Mutational analysis of a minibinder against a Hymenobacter PKD domain-containing protein

Target sequence: MRPPFLFRPAMLATGILLFAACSKKPEACFSVDKGSLSTKVNEEIQLNATCSNDADSYAWEYGDGAIEAGAIVKHKYVRAGTYTVKMTAKGDGKSDTASKEVVIQ

Starting binder sequence: SRERARQAVRRAIERMREAKRNGGEGGAELREEMANKYRGIVRSVASDDLRRFLAELRELHRQVKDNPRLRQLADAIVALEFAIEKELEAR

Backbone model:
Amino acid sequence: MRPPFLFRPAMLATGILLFAACSKKPEACFSVDKGSLSTKVNEEIQLNATCSNDADSYAWEYGDGAIEAGAIVKHKYVRAGTYTVKMTAKGDGKSDTASKEVVIQ
Amino acid sequence: SRERARQAVRRAIERMREAKRNGGEGGAELREEMANKYRGIVRSVASDDLRRFLAELRELHRQVKDNPRLRQLADAIVALEFAIEKELEAR
């Protein structure tokens, strides 16, 4: 017998608090703490993901082939161009991403 | 070679386990290395080996992620996970 509907309604009525508290999807958020998203070759920028919610790890793609992990990271671009920085916030088997363009002259 | 790249990743994971046993000592150096050195190396590793390493890394991360003293080690683990994930996605 497969009682998922009958079991679920009864469990929903009794166990709603348990399921509602189980997990939340991360909300990705990051800002530039030092430097600027419009800057020059070899100028260091600092990116900060601590405004994110419900995340236990952070991964970065800088758009120039480099990657990194951590809530606060530093990077410099060695060639002029427009890059997309992408940050992935992960938690509880779920993830969310945020992106910003970086213009390097 | 493929075998040398595989052994390099295995040694990195063993260094991470050693750092965990030593209260996070060496975590900052591992974090820096994973950010800079392992992207090229993972490209030379067979997909099945990468999947096995990824499973090991995910378990190790689970063990350390809630300990603030191990934060830099946790970041090192995540960086290597991410490098492997991106390589597998590209294949």

The site on the target, a PKD domain-containing protein from Hymenobacter, comprised strand residues Asp56 to Glu61, Ile67 to Ala69 and Lys90, with loop residues Gly65, Ala66 and Gly70. The helical binder met it mainly through helices 2 and 4. All structures and binding effects were computed, and none was measured. Every mutation was made in the binder, starting from the best design so far, termed the parent sequence.

1. Alanine 79 to valine changed a helix 4 residue that only grazed target Ile67 and Ala69. The predicted grip tightened, and the variant became the parent sequence. Val79 packed against target Ile67, Glu68 and Ala69, its branched side chain probably filling space that alanine left empty. Binder Arg31 exchanged a backbone hydrogen bond to target Ala69 for a salt bridge with target Glu68, while binder Asp75 lost contact with target Gly70.

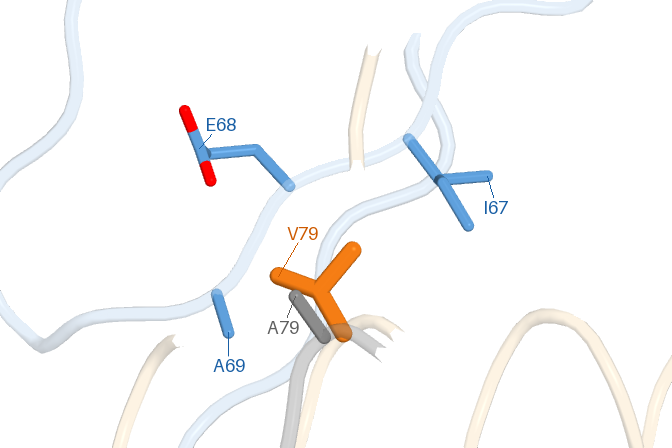
Alanine 79 to valine beside target Ile67, Glu68 and Ala69, with the old side chain gray, the new one orange and target residues blue. Throughout, dashed lines are the polar contacts of just the one model drawn; the text follows the consensus of the predictions, so the two can differ.

2. Alanine 35 to arginine and arginine 39 to glutamine were paired in helix 2. Ala35 had lightly touched target Ile67 and Glu68; Arg39 had packed on target Ile67 and hydrogen-bonded to the target's Gly65 backbone. In short, better binding was predicted, and both mutations were carried forward. Gln39 preserved both contacts, while Arg35 packed against target Ile67 and Glu68 and formed a salt bridge with the latter. That pairing may have helped, but neither mutation was tested alone.

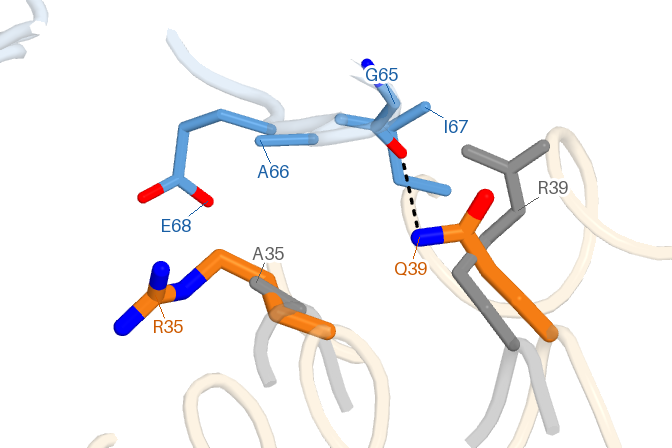
Alanine 35 to arginine and arginine 39 to glutamine, with target Gly65 to Glu68.

3. This trial combined arginine 35 to phenylalanine, histidine 61 to leucine, aspartate 75 to tryptophan and phenylalanine 82 to isoleucine. Arg35 had paired with target Glu68, and His61, in helix 3, had brushed target Asp56 and Ser57. In helix 4, Asp75 had touched target Ala69, and Phe82 had covered target Ala59, Glu61 and Ile67. Predicted binding fell far below that of the parent sequence, which was retained. The variant could not be placed reliably, so no single cause was identifiable.

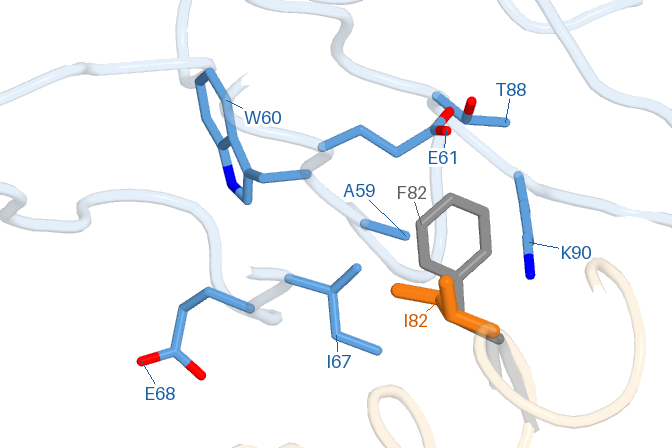
Phenylalanine 82 to isoleucine, overlaid on the earlier pose, near target Ala59, Glu61 and Ile67.

4. Helix 4 received valine 78 to lysine, phenylalanine 82 to methionine, glutamate 85 to arginine and lysine 86 to serine. Val78 had packed on target Ser57 and Ala69 alongside the Phe82 ring, while Glu85 and Lys86 had formed salt bridges with target Lys90 and Glu61, respectively. The modelled hold was much weaker, and the set was discarded. No dependable binding geometry emerged, plausibly because nonpolar packing and charge pairing were disturbed together.

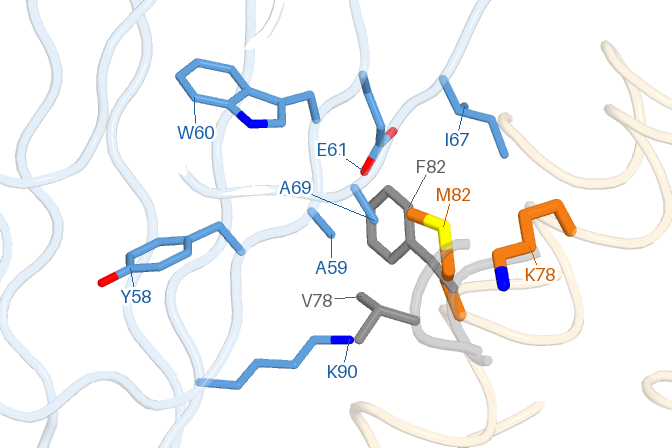
Valine 78 to lysine and phenylalanine 82 to methionine, near target Ala59, Ile67 and Ala69.

5. The binder was altered by glutamine 39 to asparagine, alanine 83 to arginine, glutamate 85 to tyrosine and lysine 86 to arginine. Gln39 had reached target Gly65 and Ile67, Ala83 had grazed that isoleucine, and Glu85 and Lys86 had held their salt bridges. The predicted grip loosened greatly, and the parent sequence stood. The shorter Asn39 made no steady contact, Tyr85 scarcely met target Lys90, and binder Arg35 and Phe82 left target Ile67. These losses apparently outweighed Arg83 packing on target Ile67, Arg86 preserving its salt bridge and binder Glu81 pairing with target Lys90.

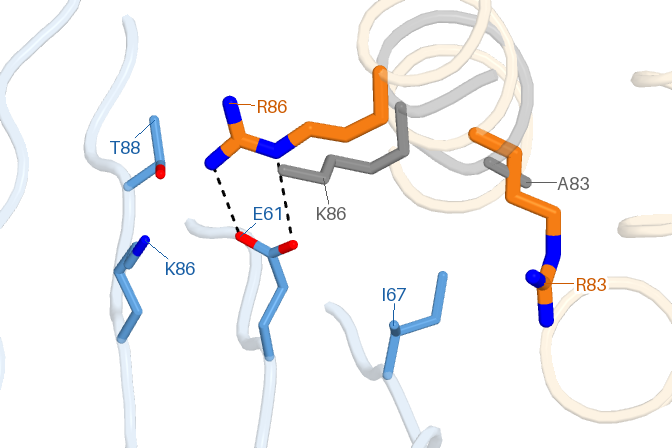
Alanine 83 to arginine and lysine 86 to arginine, near target Glu61, Ile67 and Lys86.

6. Arginine 31 to tyrosine replaced a helix 2 partner of target Glu68. The computed verdict was worse binding, and arginine was kept. Tyr31 packed on target Ala69 and hydrogen-bonded to its backbone, but these neutral contacts apparently did not compensate for the lost salt bridge.

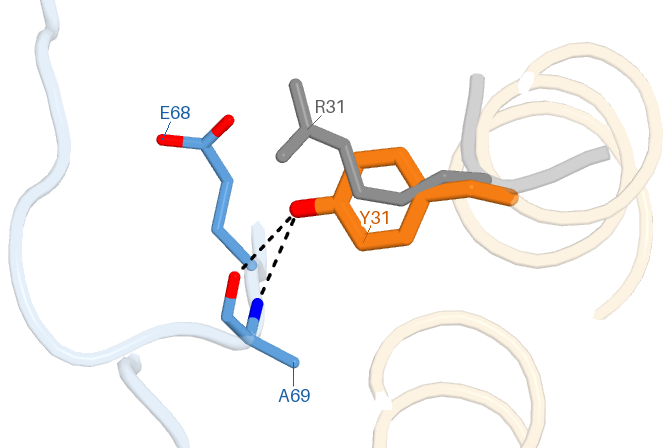
Arginine 31 to tyrosine beside target Glu68 and Ala69.

7. Arginine 35 to methionine, aspartate 75 to phenylalanine, phenylalanine 82 to tryptophan and glutamate 85 to aspartate were introduced together. The original residues had engaged target Glu68, Ala69, the Ala59 region and Lys90, respectively. In the prediction, the variant greatly underperformed the parent sequence and was dropped. Its position on the target was uncertain; crowding by larger rings and weakened charge pairing were both possible causes.

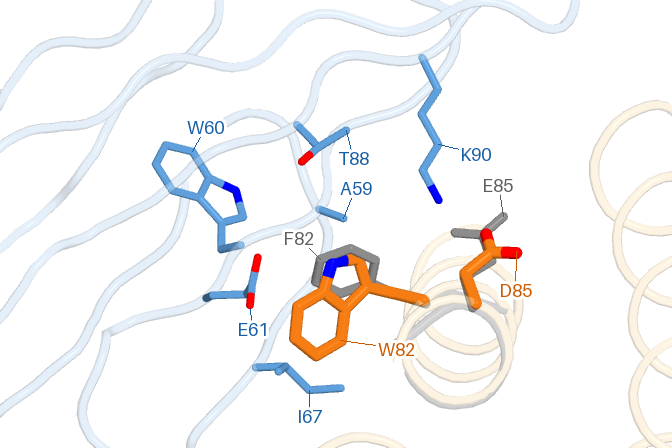
Phenylalanine 82 to tryptophan and glutamate 85 to aspartate, overlaid on the earlier pose, near target Ala59, Glu61 and Lys90.

8. Arginine 35 to glutamate reversed the charge of a residue that packed on target Ile67 and paired with target Glu68. The predicted hold was far weaker, and the mutation was not retained. Glu35 still lay against target Glu68, now bringing two negative charges together, and binder Arg31 also lost its salt bridge there. Repulsion was the likely cause.

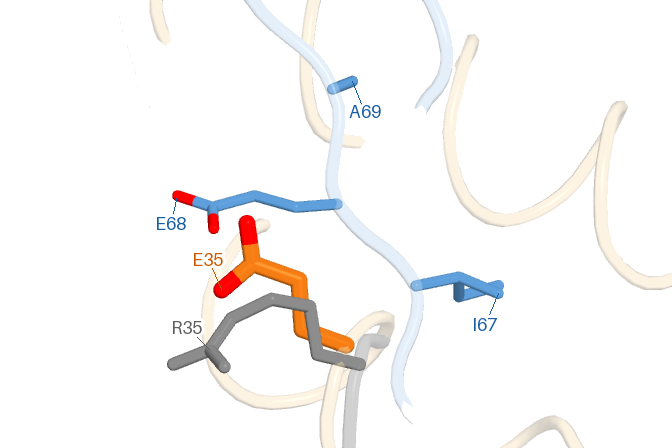
Arginine 35 to glutamate beside target Ile67, Glu68 and Ala69.

9. Lysine 86 to glutamate changed a binder residue that paired with target Glu61 but also lay near the target's own Lys86. The modelled grip loosened sharply, leaving the parent sequence in place. Glu86 faced the like charge of target Glu61, and binder Arg35 lost its packing on target Ile67. The neighbouring glutamate thus seemed to matter more than the neighbouring lysine.

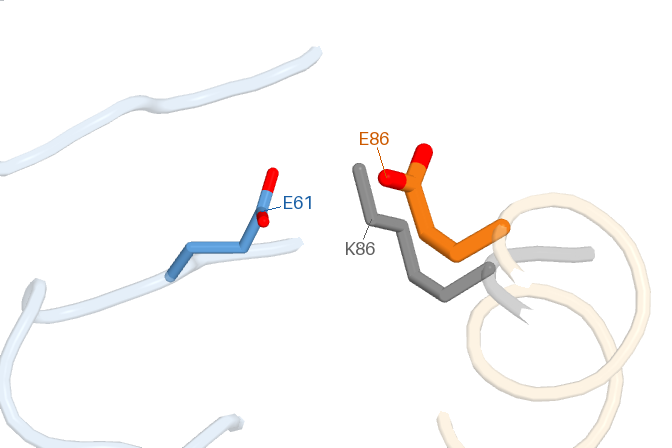
Lysine 86 to glutamate beside target Glu61.

10. This trial joined arginine 35 to glutamate, glutamine 39 to glycine, histidine 61 to glutamate and glutamate 85 to methionine. The replaced residues had met target Glu68, Gly65, Asp56 (faintly) and Lys90, respectively. Much poorer binding was expected, and none was adopted. The model settled on no trustworthy arrangement. Glu35 had already been unfavourable alone, and glycine may additionally have destabilised helix 2.

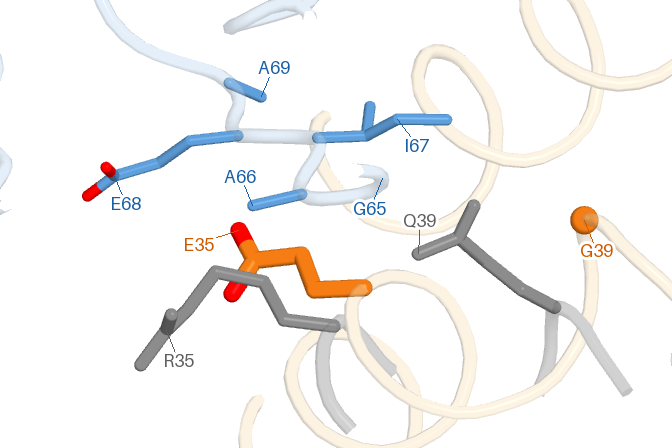
Arginine 35 to glutamate and glutamine 39 to glycine, with target Gly65 to Ala69.

11. Glutamine 39 to tryptophan and phenylalanine 82 to methionine replaced two residues resting on target Ile67, the first also bonded to target Gly65. Computed binding fell well short of the parent sequence, which remained unchanged. Trp39 found no stable contact, Met82 packed on target Ala59, Trp60 and Ile67 but not Glu61, and binder Val78 left target Ser57. Losing either the backbone hydrogen bond or the flat ring could have been responsible.

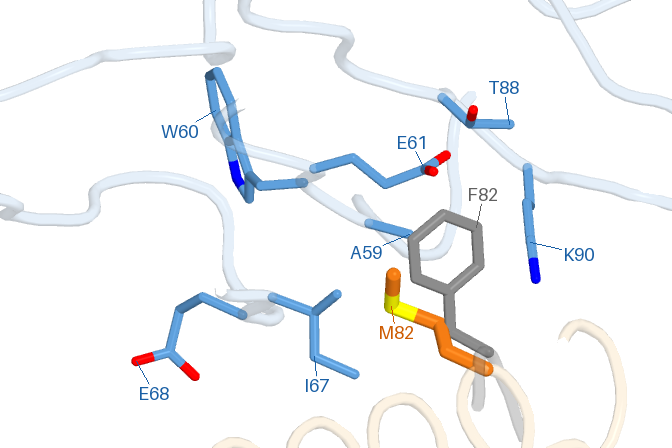
Phenylalanine 82 to methionine near target Ala59, Trp60, Glu61 and Ile67.

12. Phenylalanine 82 to tyrosine added a hydroxyl to the ring covering target Ala59, Glu61 and Ile67. The predicted hold was weaker, so phenylalanine stayed. Tyr82 kept that packing and hydrogen-bonded to target Glu61, while binder His61 settled against target Asp56. The contacts did not explain the decline, although stripping water from the hydroxyl may have carried a cost.

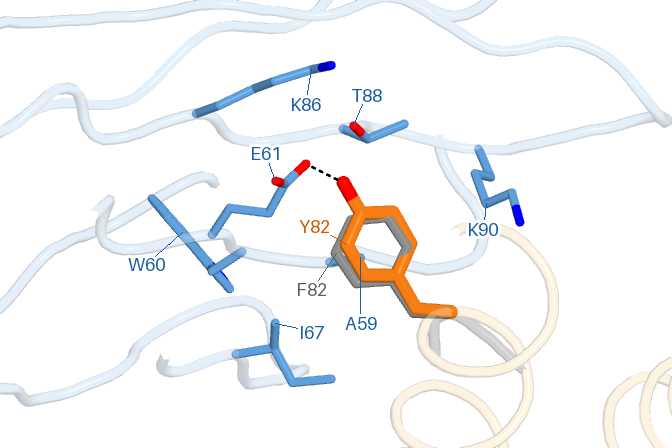
Phenylalanine 82 to tyrosine near target Ala59, Glu61 and Ile67.

13. The binder was altered by arginine 35 to alanine, tyrosine 38 to phenylalanine, histidine 61 to phenylalanine and arginine 69 to alanine. Arg35 had engaged target Ile67 and Glu68, and His61 had skimmed target Asp56 and Ser57; Tyr38 in helix 2 and Arg69 in a loop had no steady target contacts. The predicted grip tightened, and this became the parent sequence. Phe61 packed on target Asp56 and Ser57, and binder Arg31 gained packing on target Glu68. Ala35 gave up the salt bridge, Phe38 and Ala69 stayed clear of the target, and binder Arg58 approached the like-charged target Lys90. The new ring contact was a plausible contributor, though it was not isolated.

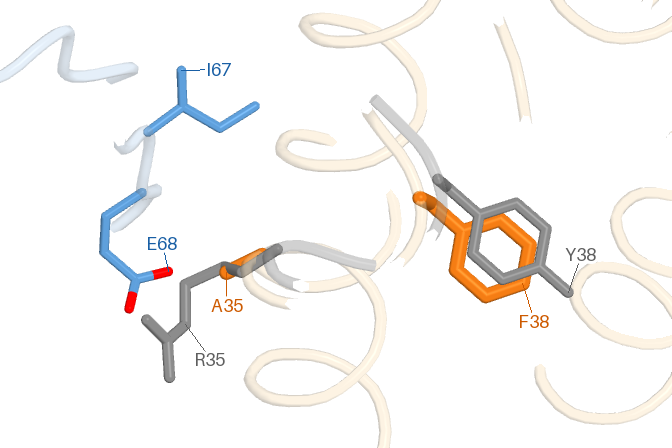
Arginine 35 to alanine and tyrosine 38 to phenylalanine, with target Ile67 and Glu68.

14. Alanine 35 to phenylalanine, phenylalanine 61 to leucine, valine 78 to glutamate and phenylalanine 82 to leucine were combined. Ala35 had barely reached the target, whereas the other three had packed across target Asp56, Ser57, Ala59, Glu61, Ile67 and Ala69. The forecast was far worse binding, and the variant was set aside. No credible complex was obtained, perhaps because two rings were removed while a charge entered a largely nonpolar contact.

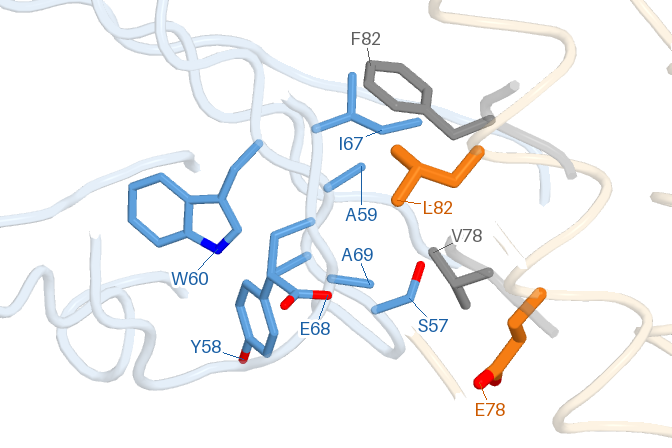
Valine 78 to glutamate and phenylalanine 82 to leucine, overlaid on the earlier pose, near target Ser57, Ala59, Ile67 and Ala69.

15. Aspartate 75 to asparagine neutralised a residue resting on target Ala69. Predicted binding roughly matched that of the parent sequence, which was kept. Asn75 made the same contact, suggesting that the charge contributed little.

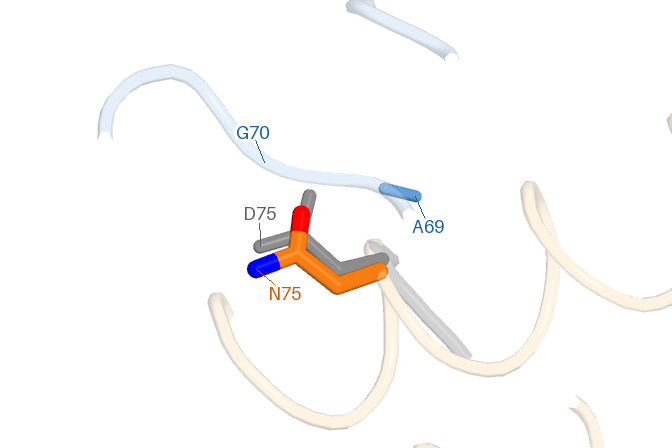
Aspartate 75 to asparagine beside target Ala69 and Gly70.

16. Alanine 35 to arginine and phenylalanine 61 to serine replaced a slight contact with target Ile67 and Glu68 and a ring packed on target Asp56 and Ser57. The computed hold was much weaker, and neither mutation was kept. Arg35 regained its salt bridge with target Glu68, but Ser61 made no lasting contact, binder Val78 left target Ser57, and binder Arg31 lost its packing on target Glu68. Since Arg35 had been accommodated earlier, losing the ring was the likelier cause.

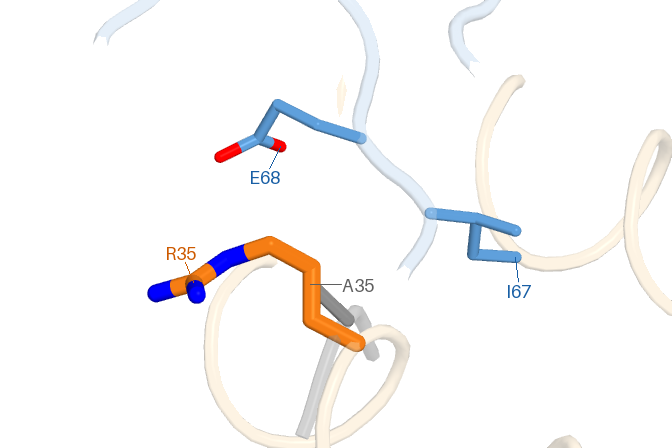
Alanine 35 to arginine beside target Ile67 and Glu68.

The best design came from trial 13. It differed from the start by Phe38, Gln39, Phe61, Ala69 and Val79, and was predicted to bind far better, through a confidently modelled interface.

Final binder sequence: SRERARQAVRRAIERMREAKRNGGEGGAELREEMANKFQGIVRSVASDDLRRFLAELRELFRQVKDNPALRQLADAIVVLEFAIEKELEAR

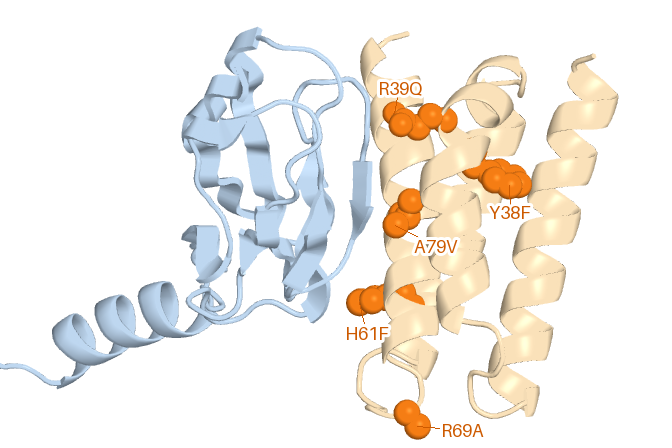
The final complex, with the target pale blue, the binder pale orange and side chains that differ from the start as orange spheres.

Overall, the predictions favoured a nonpolar centre on the binder: Val78 and Val79 over target Ser57 and Ile67 to Ala69, Phe82 over target Ala59, Glu61 and Ile67, and probably Phe61 against target Asp56 and Ser57. Around it, the preferred designs paired binder Arg31, Lys65, Glu85 and Lys86 with target Glu68, Asp56, Lys90 and Glu61, respectively, and kept a long polar side chain at binder position 39 to reach the target's Gly65 backbone. Binder position 35 accommodated alanine or arginine, and position 75 aspartate or asparagine. The predictions disfavoured acidic residues at binder positions 35 and 86, tyrosine at 31 or 82, and combinations that removed several packing contacts or salt bridges at once.